Side-chain edits in a minibinder designed against the thioesterase YigI

The target is the medium/long-chain acyl-CoA thioesterase YigI from bacteria.

Target sequence: MNPPQTLPPYAHLLGCTIERTPDGVPELILPFADDVIGRPGFLHGGAIAGLLEVAAIAMLAHGLEEEGGGRIKPVTVTVDFMRGGRDHTTRAAARIVRLGRRIANVEAIAWQDDRDRPIAAARMTYRISRPEPVLSE

Starting minibinder: SKIEKAEYNIEAMAELTEEEFKEFAKEFLKKGGSKRALLIRGILFAVAKNLSLEELEKIVDSVS

Folding the sequences together gives this model.
Amino acid sequence: MNPPQTLPPYAHLLGCTIERTPDGVPELILPFADDVIGRPGFLHGGAIAGLLEVAAIAMLAHGLEEEGGGRIKPVTVTVDFMRGGRDHTTRAAARIVRLGRRIANVEAIAWQDDRDRPIAAARMTYRISRPEPVLSE
Amino acid sequence: SKIEKAEYNIEAMAELTEEEFKEFAKEFLKKGGSKRALLIRGILFAVAKNLSLEELEKIVDSVS
């Protein structure tokens, strides 16, 4: 499958796919695979952290589409690991807390069986660099 | 050891220095681990140090 141009940098590394709600909001899906396992039966924390960042960047990219996109660079990421991830499919989604001119704040959660019992959550600050319009004439 | 625990322990990986992460990476590759698997494991280190994937890749490449 050819990934869409809006996939964040970690998405190919992790093997994530994107589903979208009817409103176009992205939800990331991480299939269980050998490369994402830490200890037997448990997802590696790096895979969970990466999934959270992919979800956050995908949501921020979604929010930037009306403005012609932009480059997104992490400034701060804080991850809270709440529960061990089992060897099941993991989902993540994010929301934009604030979308400023150069700075965005985004929150993400990851869950497996129950979105109301996430396995991890993250808070991110991103720097946004928007392309300057090039005006002919 | 701290480096041995880092494969399984979130806090241990996050607390590594860059030099310690490089040692972890060398051992992981020596044991037959793939670069992809190493990069996935290193995301926690990258998050803790506010590194981009590109910066993490440079560190991993430096020990290959």

Nothing here has been measured: every structure and every effect on binding is a computed prediction.

With the edit L39I, predicted binding stays about where it was. Position 39 lies in the binder's fourth helix, where leucine rests against target L13. Isoleucine keeps that contact, although binder I40 loses its own hold on L13. Either aliphatic side chain appears to serve here, and the starting design is retained.

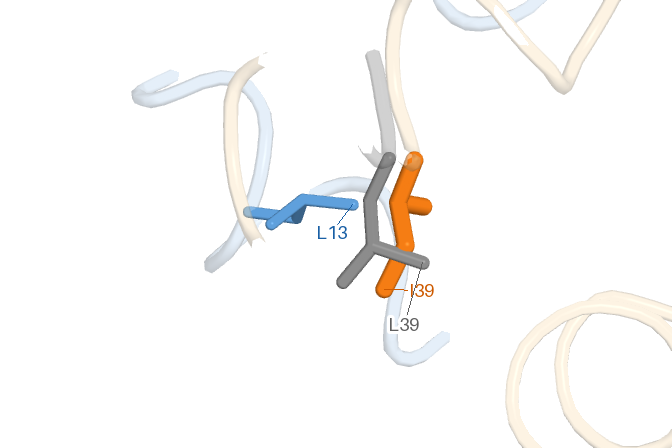
The L39I edit beside target L13, with the old side chain in gray, the new one in orange and target residues in blue. The close-ups each come from a single predicted structure, whose polar contacts are dashed; some don't hold up in repeat predictions, and the text doesn't count them.

In terms of predicted binding, the R41Y variant is impaired. R41, on the same helix, donates hydrogen bonds to the backbone of target D35 and I37 and lies against target H44. The tyrosine variant cannot be placed reliably, so its contacts are unknown. A rigid ring with a single hydroxyl is probably a poor substitute for arginine's flexible reach toward backbone carbonyls.

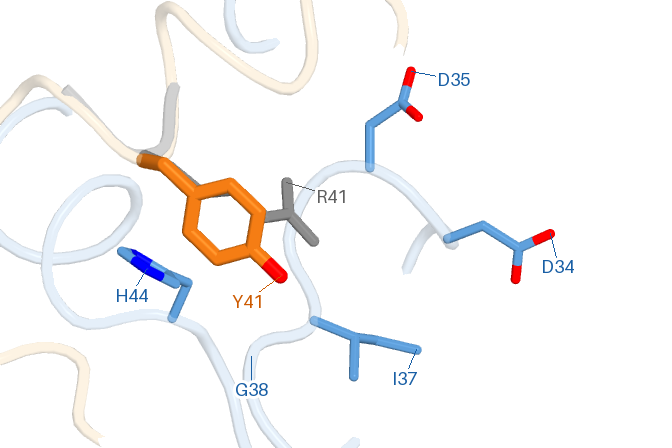
R41Y, laid onto the earlier design's pose, with target D34, D35, I37, G38 and H44.

According to the prediction, V47F makes the binder far better at holding the target. Valine, near the end of the fourth helix, reaches only target V77. Phenylalanine extends to target Y10, A49, E53 and V79 as well, while binder L44 takes over the contact with A49 from binder I43. The ring seems to fill a largely hydrophobic space between the target's helices and strands that valine leaves open. This variant becomes the best design so far.

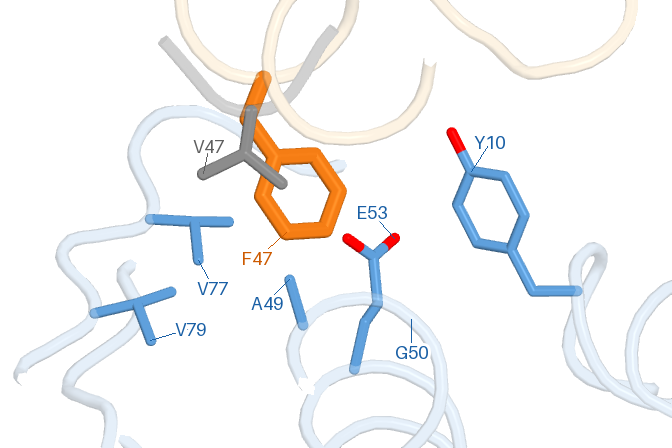
V47F among target Y10, A49, G50, E53, V77 and V79.

Following R36K, the target is expected to be bound far less well than by the best design so far. R36, early in the fourth helix, forms a salt bridge with target D35 and hydrogen bonds to the backbone of target L13 and L14. Lysine preserves the salt bridge and touches L13, but the hydrogen bonds disappear, as do the contacts of binder Y8 with target G38 and R39. In this background, charge alone apparently cannot replace arginine's broad hydrogen-bonding group.

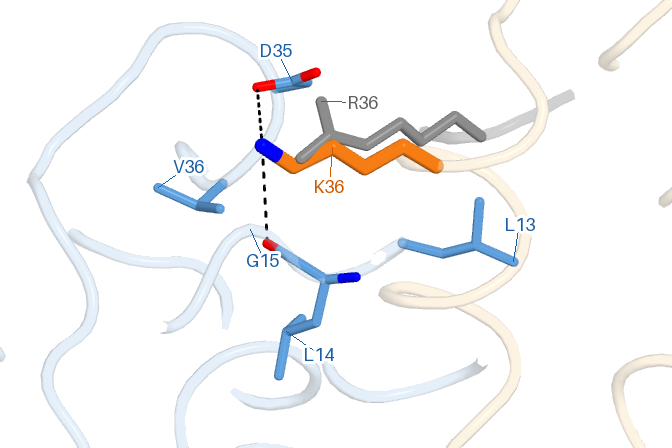
R36K with target L13, L14, G15, D35 and V36.

For Y8H, the prediction is weaker binding. Y8 sits in a loop near the binder's N-terminus and leans on target G38 and R39. Histidine finds no lasting contact, and the neighboring binder E7 loses its backbone hydrogen bond to target H44. The smaller, more polar ring may be unable to hold this loop against the target.

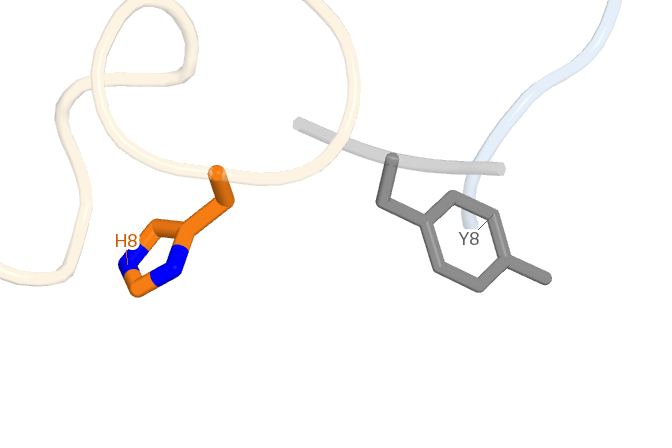
Y8H, with the old binder laid onto the new pose and no target residue near enough to draw.

When Y8F, R36T and A37Q are made together, predicted binding goes down. F8 does not keep tyrosine's contacts, and binder E7 again loses its hydrogen bond to target H44. T36 still bonds to the backbone of target L13, but gives up the bond to L14 and, being neutral, the salt bridge with D35. Q37 lies against target D35, which alanine only grazed. The losses seem to outweigh that gain, though no single edit can be blamed.

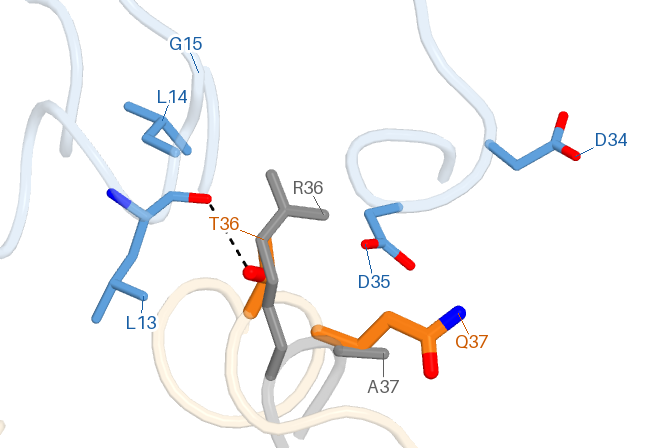
R36T and A37Q with target L13, L14, G15, D34 and D35.

The I40L variant is severely impaired in predicted binding. I40, in the middle of the fourth helix, nestles among target L13, L14 and A47. With leucine, no dependable binding arrangement emerges. The two side chains have the same size and similar hydrophobicity, so the result suggests that this site depends on the shape of isoleucine, which branches closer to the backbone.

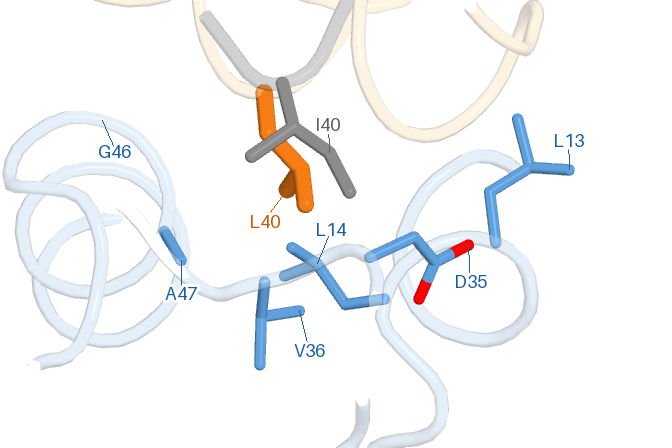
I40L with target L13, L14, D35, V36, G46 and A47.

L39D is predicted to make the binder far worse at holding the target. The leucine that covers target L13 gives way to a short, charged side chain, and the position of the binder becomes uncertain. Since isoleucine is tolerated here, the likely problem is the cost of placing a carboxylate against a nonpolar surface.

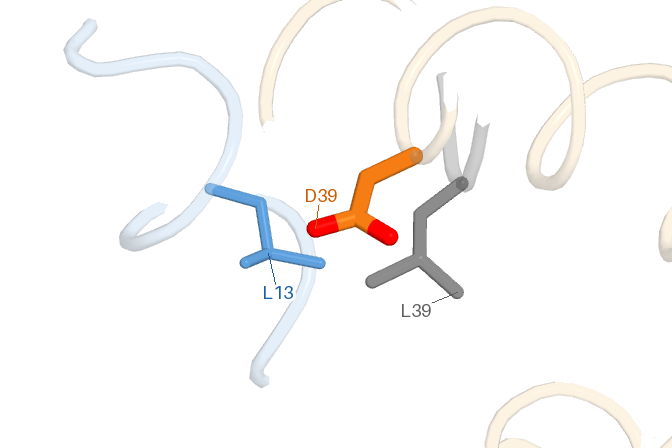
L39D beside target L13.

After Y8S, the target is expected to be held more weakly than by the best design so far. Serine loses tyrosine's contacts with target G38 and R39 and makes no stable ones of its own, although binder I10 now meets target G45. Taken with the histidine variant, this suggests that neither a hydroxyl nor a smaller ring can stand in for the whole tyrosine side chain.

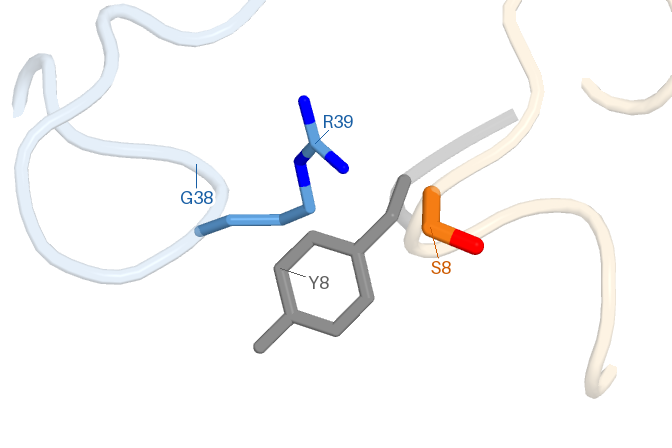
Y8S with target G38 and R39.

For F47K, the forecast is poorer binding. Lysine still runs along target A49, E53 and V77 and adds a salt bridge with E53, but it loses the ring's contacts with target Y10 and V79. An ion pair at the edge of this site apparently does not repay the lost nonpolar coverage, so phenylalanine stays.

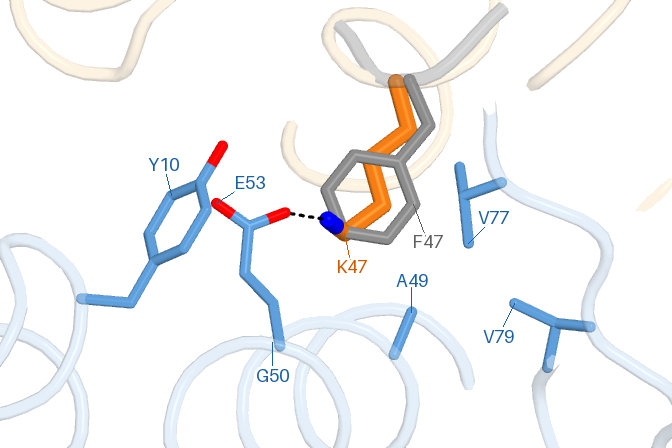
F47K among target Y10, A49, G50, E53, V77 and V79.

With L44M, predicted binding goes up. Leucine, in the fourth helix, touches target G46, A49 and F81, and methionine keeps A49 and F81. The larger change is in the binder's N-terminal loop. Y8 leaves target G38 and R39 and hydrogen-bonds to the backbone of target L43, while E7 trades its backbone bond to target H44 for one to the backbone of target G45 and now rests against H44. Flexible, unbranched methionine may allow the loop to settle more favorably. The edit joins V47F in the best design so far.

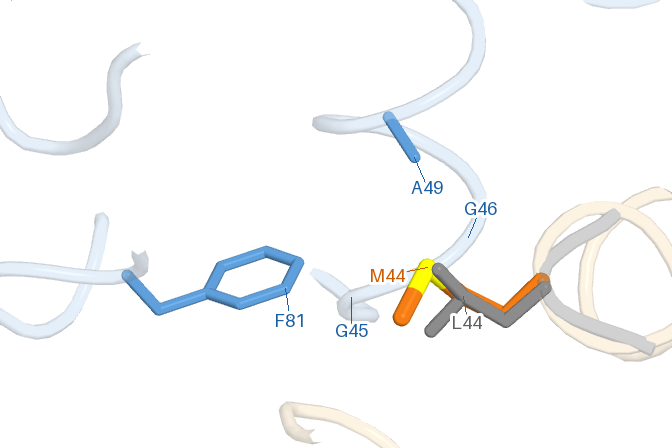
L44M with target G45, G46, A49 and F81.

The I10G variant is heavily impaired in its modelled binding. I10, in the binder's second helix, only brushes target V77, and glycine has no persistent contact, so direct packing explains little. However, binder E7 and Y8 lose their hydrogen bonds to target G45 and L43 and slip back toward their earlier arrangement. Isoleucine may brace the adjacent loop, and glycine may also loosen the helix.

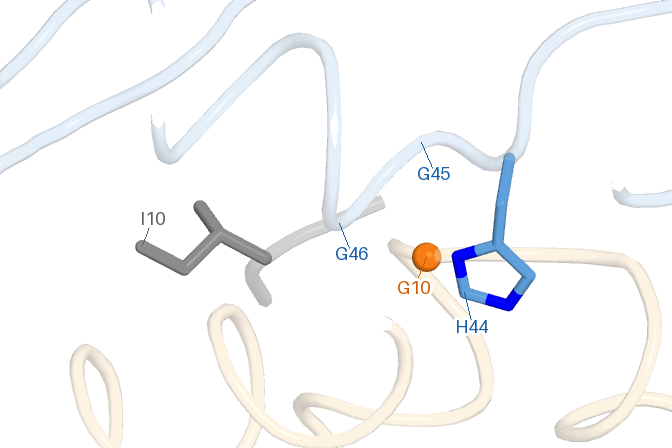
I10G, with the old binder laid onto the new pose, near target H44, G45 and G46.

According to the prediction, E7L leaves the binder much less able to hold the target. E7 lies against target H44 and G45 and hydrogen-bonds to the G45 backbone. Leucine has no polar group for that bond and only skims H44. Binder Y8 also loses its bond to target L43 and its contacts with target G45 and F81, which suggests that the two loop residues are seated as a unit.

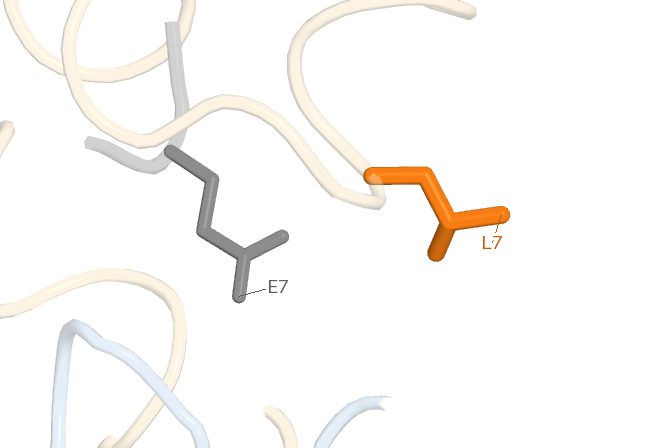
E7L, with the old binder laid onto the new pose and no target residue within drawing distance.

Following R36K, F47M and L51F together, the target is expected to be bound better than by the best design so far. K36 keeps the salt bridge with target D35 but lacks arginine's backbone hydrogen bonds. M47 retains target A49 and V77 while giving up Y10 and E53. F51, in the loop after the fourth helix, has only the marginal contact with target Y10 that leucine had.

The gains appear elsewhere: binder I43 reaches target L14, and binder M44 meets target G45 and G46. The helix may therefore sit more snugly, but the edited residues' own contacts do not explain the result, and none can take individual credit. R36K alone was strongly unfavorable in an earlier background, so its effect may depend on its surroundings or be outweighed here. All three edits are carried forward.

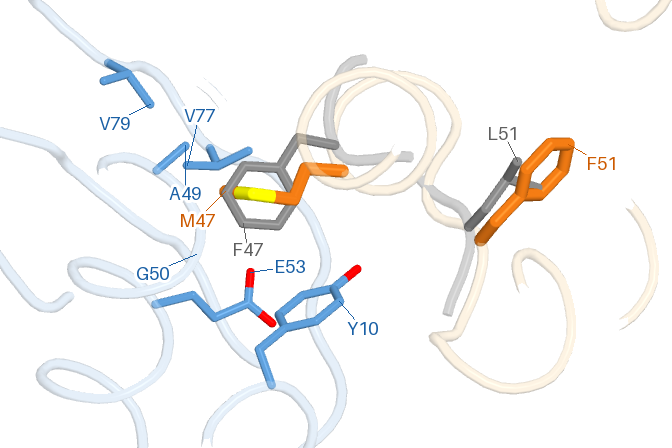
F47M and L51F with target Y10, A49, G50, E53, V77 and V79.

For E7F, N9D and I10A together, the prediction is much weaker binding. F7 loses glutamate's hold on target H44 and G45, and D9 loses asparagine's faint contact with target F81. A10 does meet target G45 and F81, but binder Y8 leaves both and loses its hydrogen bond to target L43. The edits cannot be separated, although the disruption resembles that seen with the single edits at positions 7 and 10.

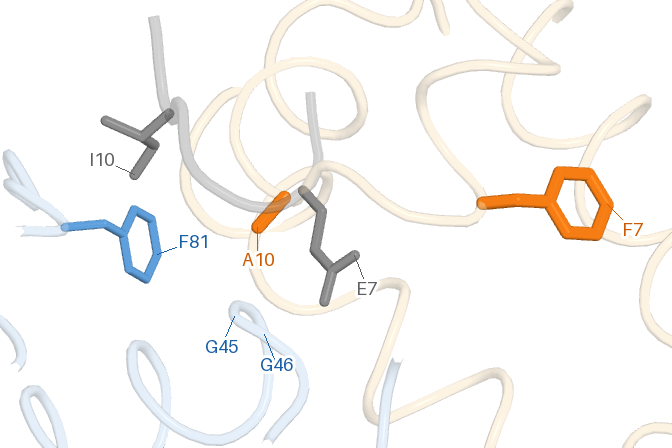
E7F and I10A, with the old binder laid onto the new pose, near target G45, G46 and F81.

When I10G is made in the current best design, predicted binding again falls steeply. Isoleucine only grazes target V77 and V79, yet with glycine in its place binder E7 and Y8 once more lose their hydrogen bonds to target G45 and L43. The recurrence supports an indirect role for I10 in positioning the loop.

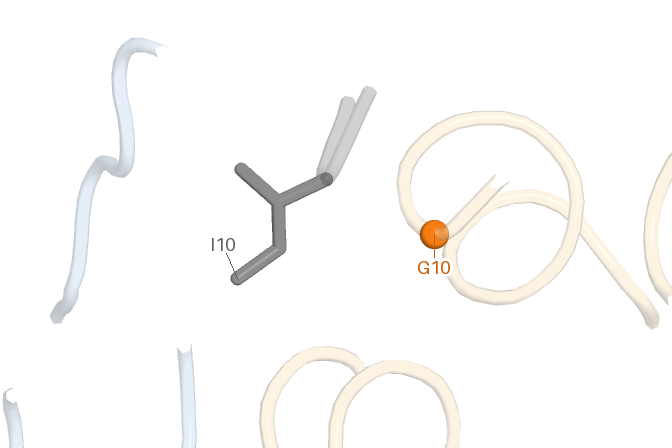
I10G, with the old binder laid onto the new pose and no target residue close enough to show.

The best design overall carries R36K, L44M, V47M and L51F relative to the start. It is predicted to bind far better than the starting design, and its interface is modelled with confidence.

Final minibinder: SKIEKAEYNIEAMAELTEEEFKEFAKEFLKKGGSKKALLIRGIMFAMAKNFSLEELEKIVDSVS

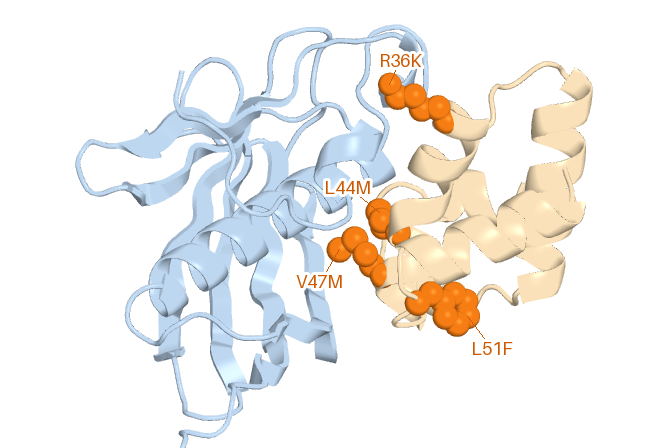
The final complex, with the target in pale blue, the binder in pale orange and the side chains that differ from the start as orange spheres.

Against YigI, the predictions favor a binder helix with a nonpolar face covering target Y10, L13, L14, G45 to A47, A49, G50, V77 and F81. On the binder, position 39 accepts leucine or isoleucine, position 40 prefers isoleucine, and methionine surpasses leucine at 44. I43 and L53, which are never edited, extend the coverage around target Y10. Position 47 favors a large hydrophobic side chain: phenylalanine on its own evidence, or methionine in company with K36 and F51.

Polar contacts border this face. The predictions favor keeping binder R41 for its hydrogen bonding to the target backbone, and a positive residue at 36 opposite target D35, with lysine succeeding only as part of a combined change. In the N-terminal loop they favor E7 and Y8, bonded to the backbone of target G45 and L43, with I10 alongside. They weigh against a charge at binder position 39 or 47, leucine at 40, tyrosine at 41, a nonpolar residue at 7, a smaller side chain at 8 and glycine at 10.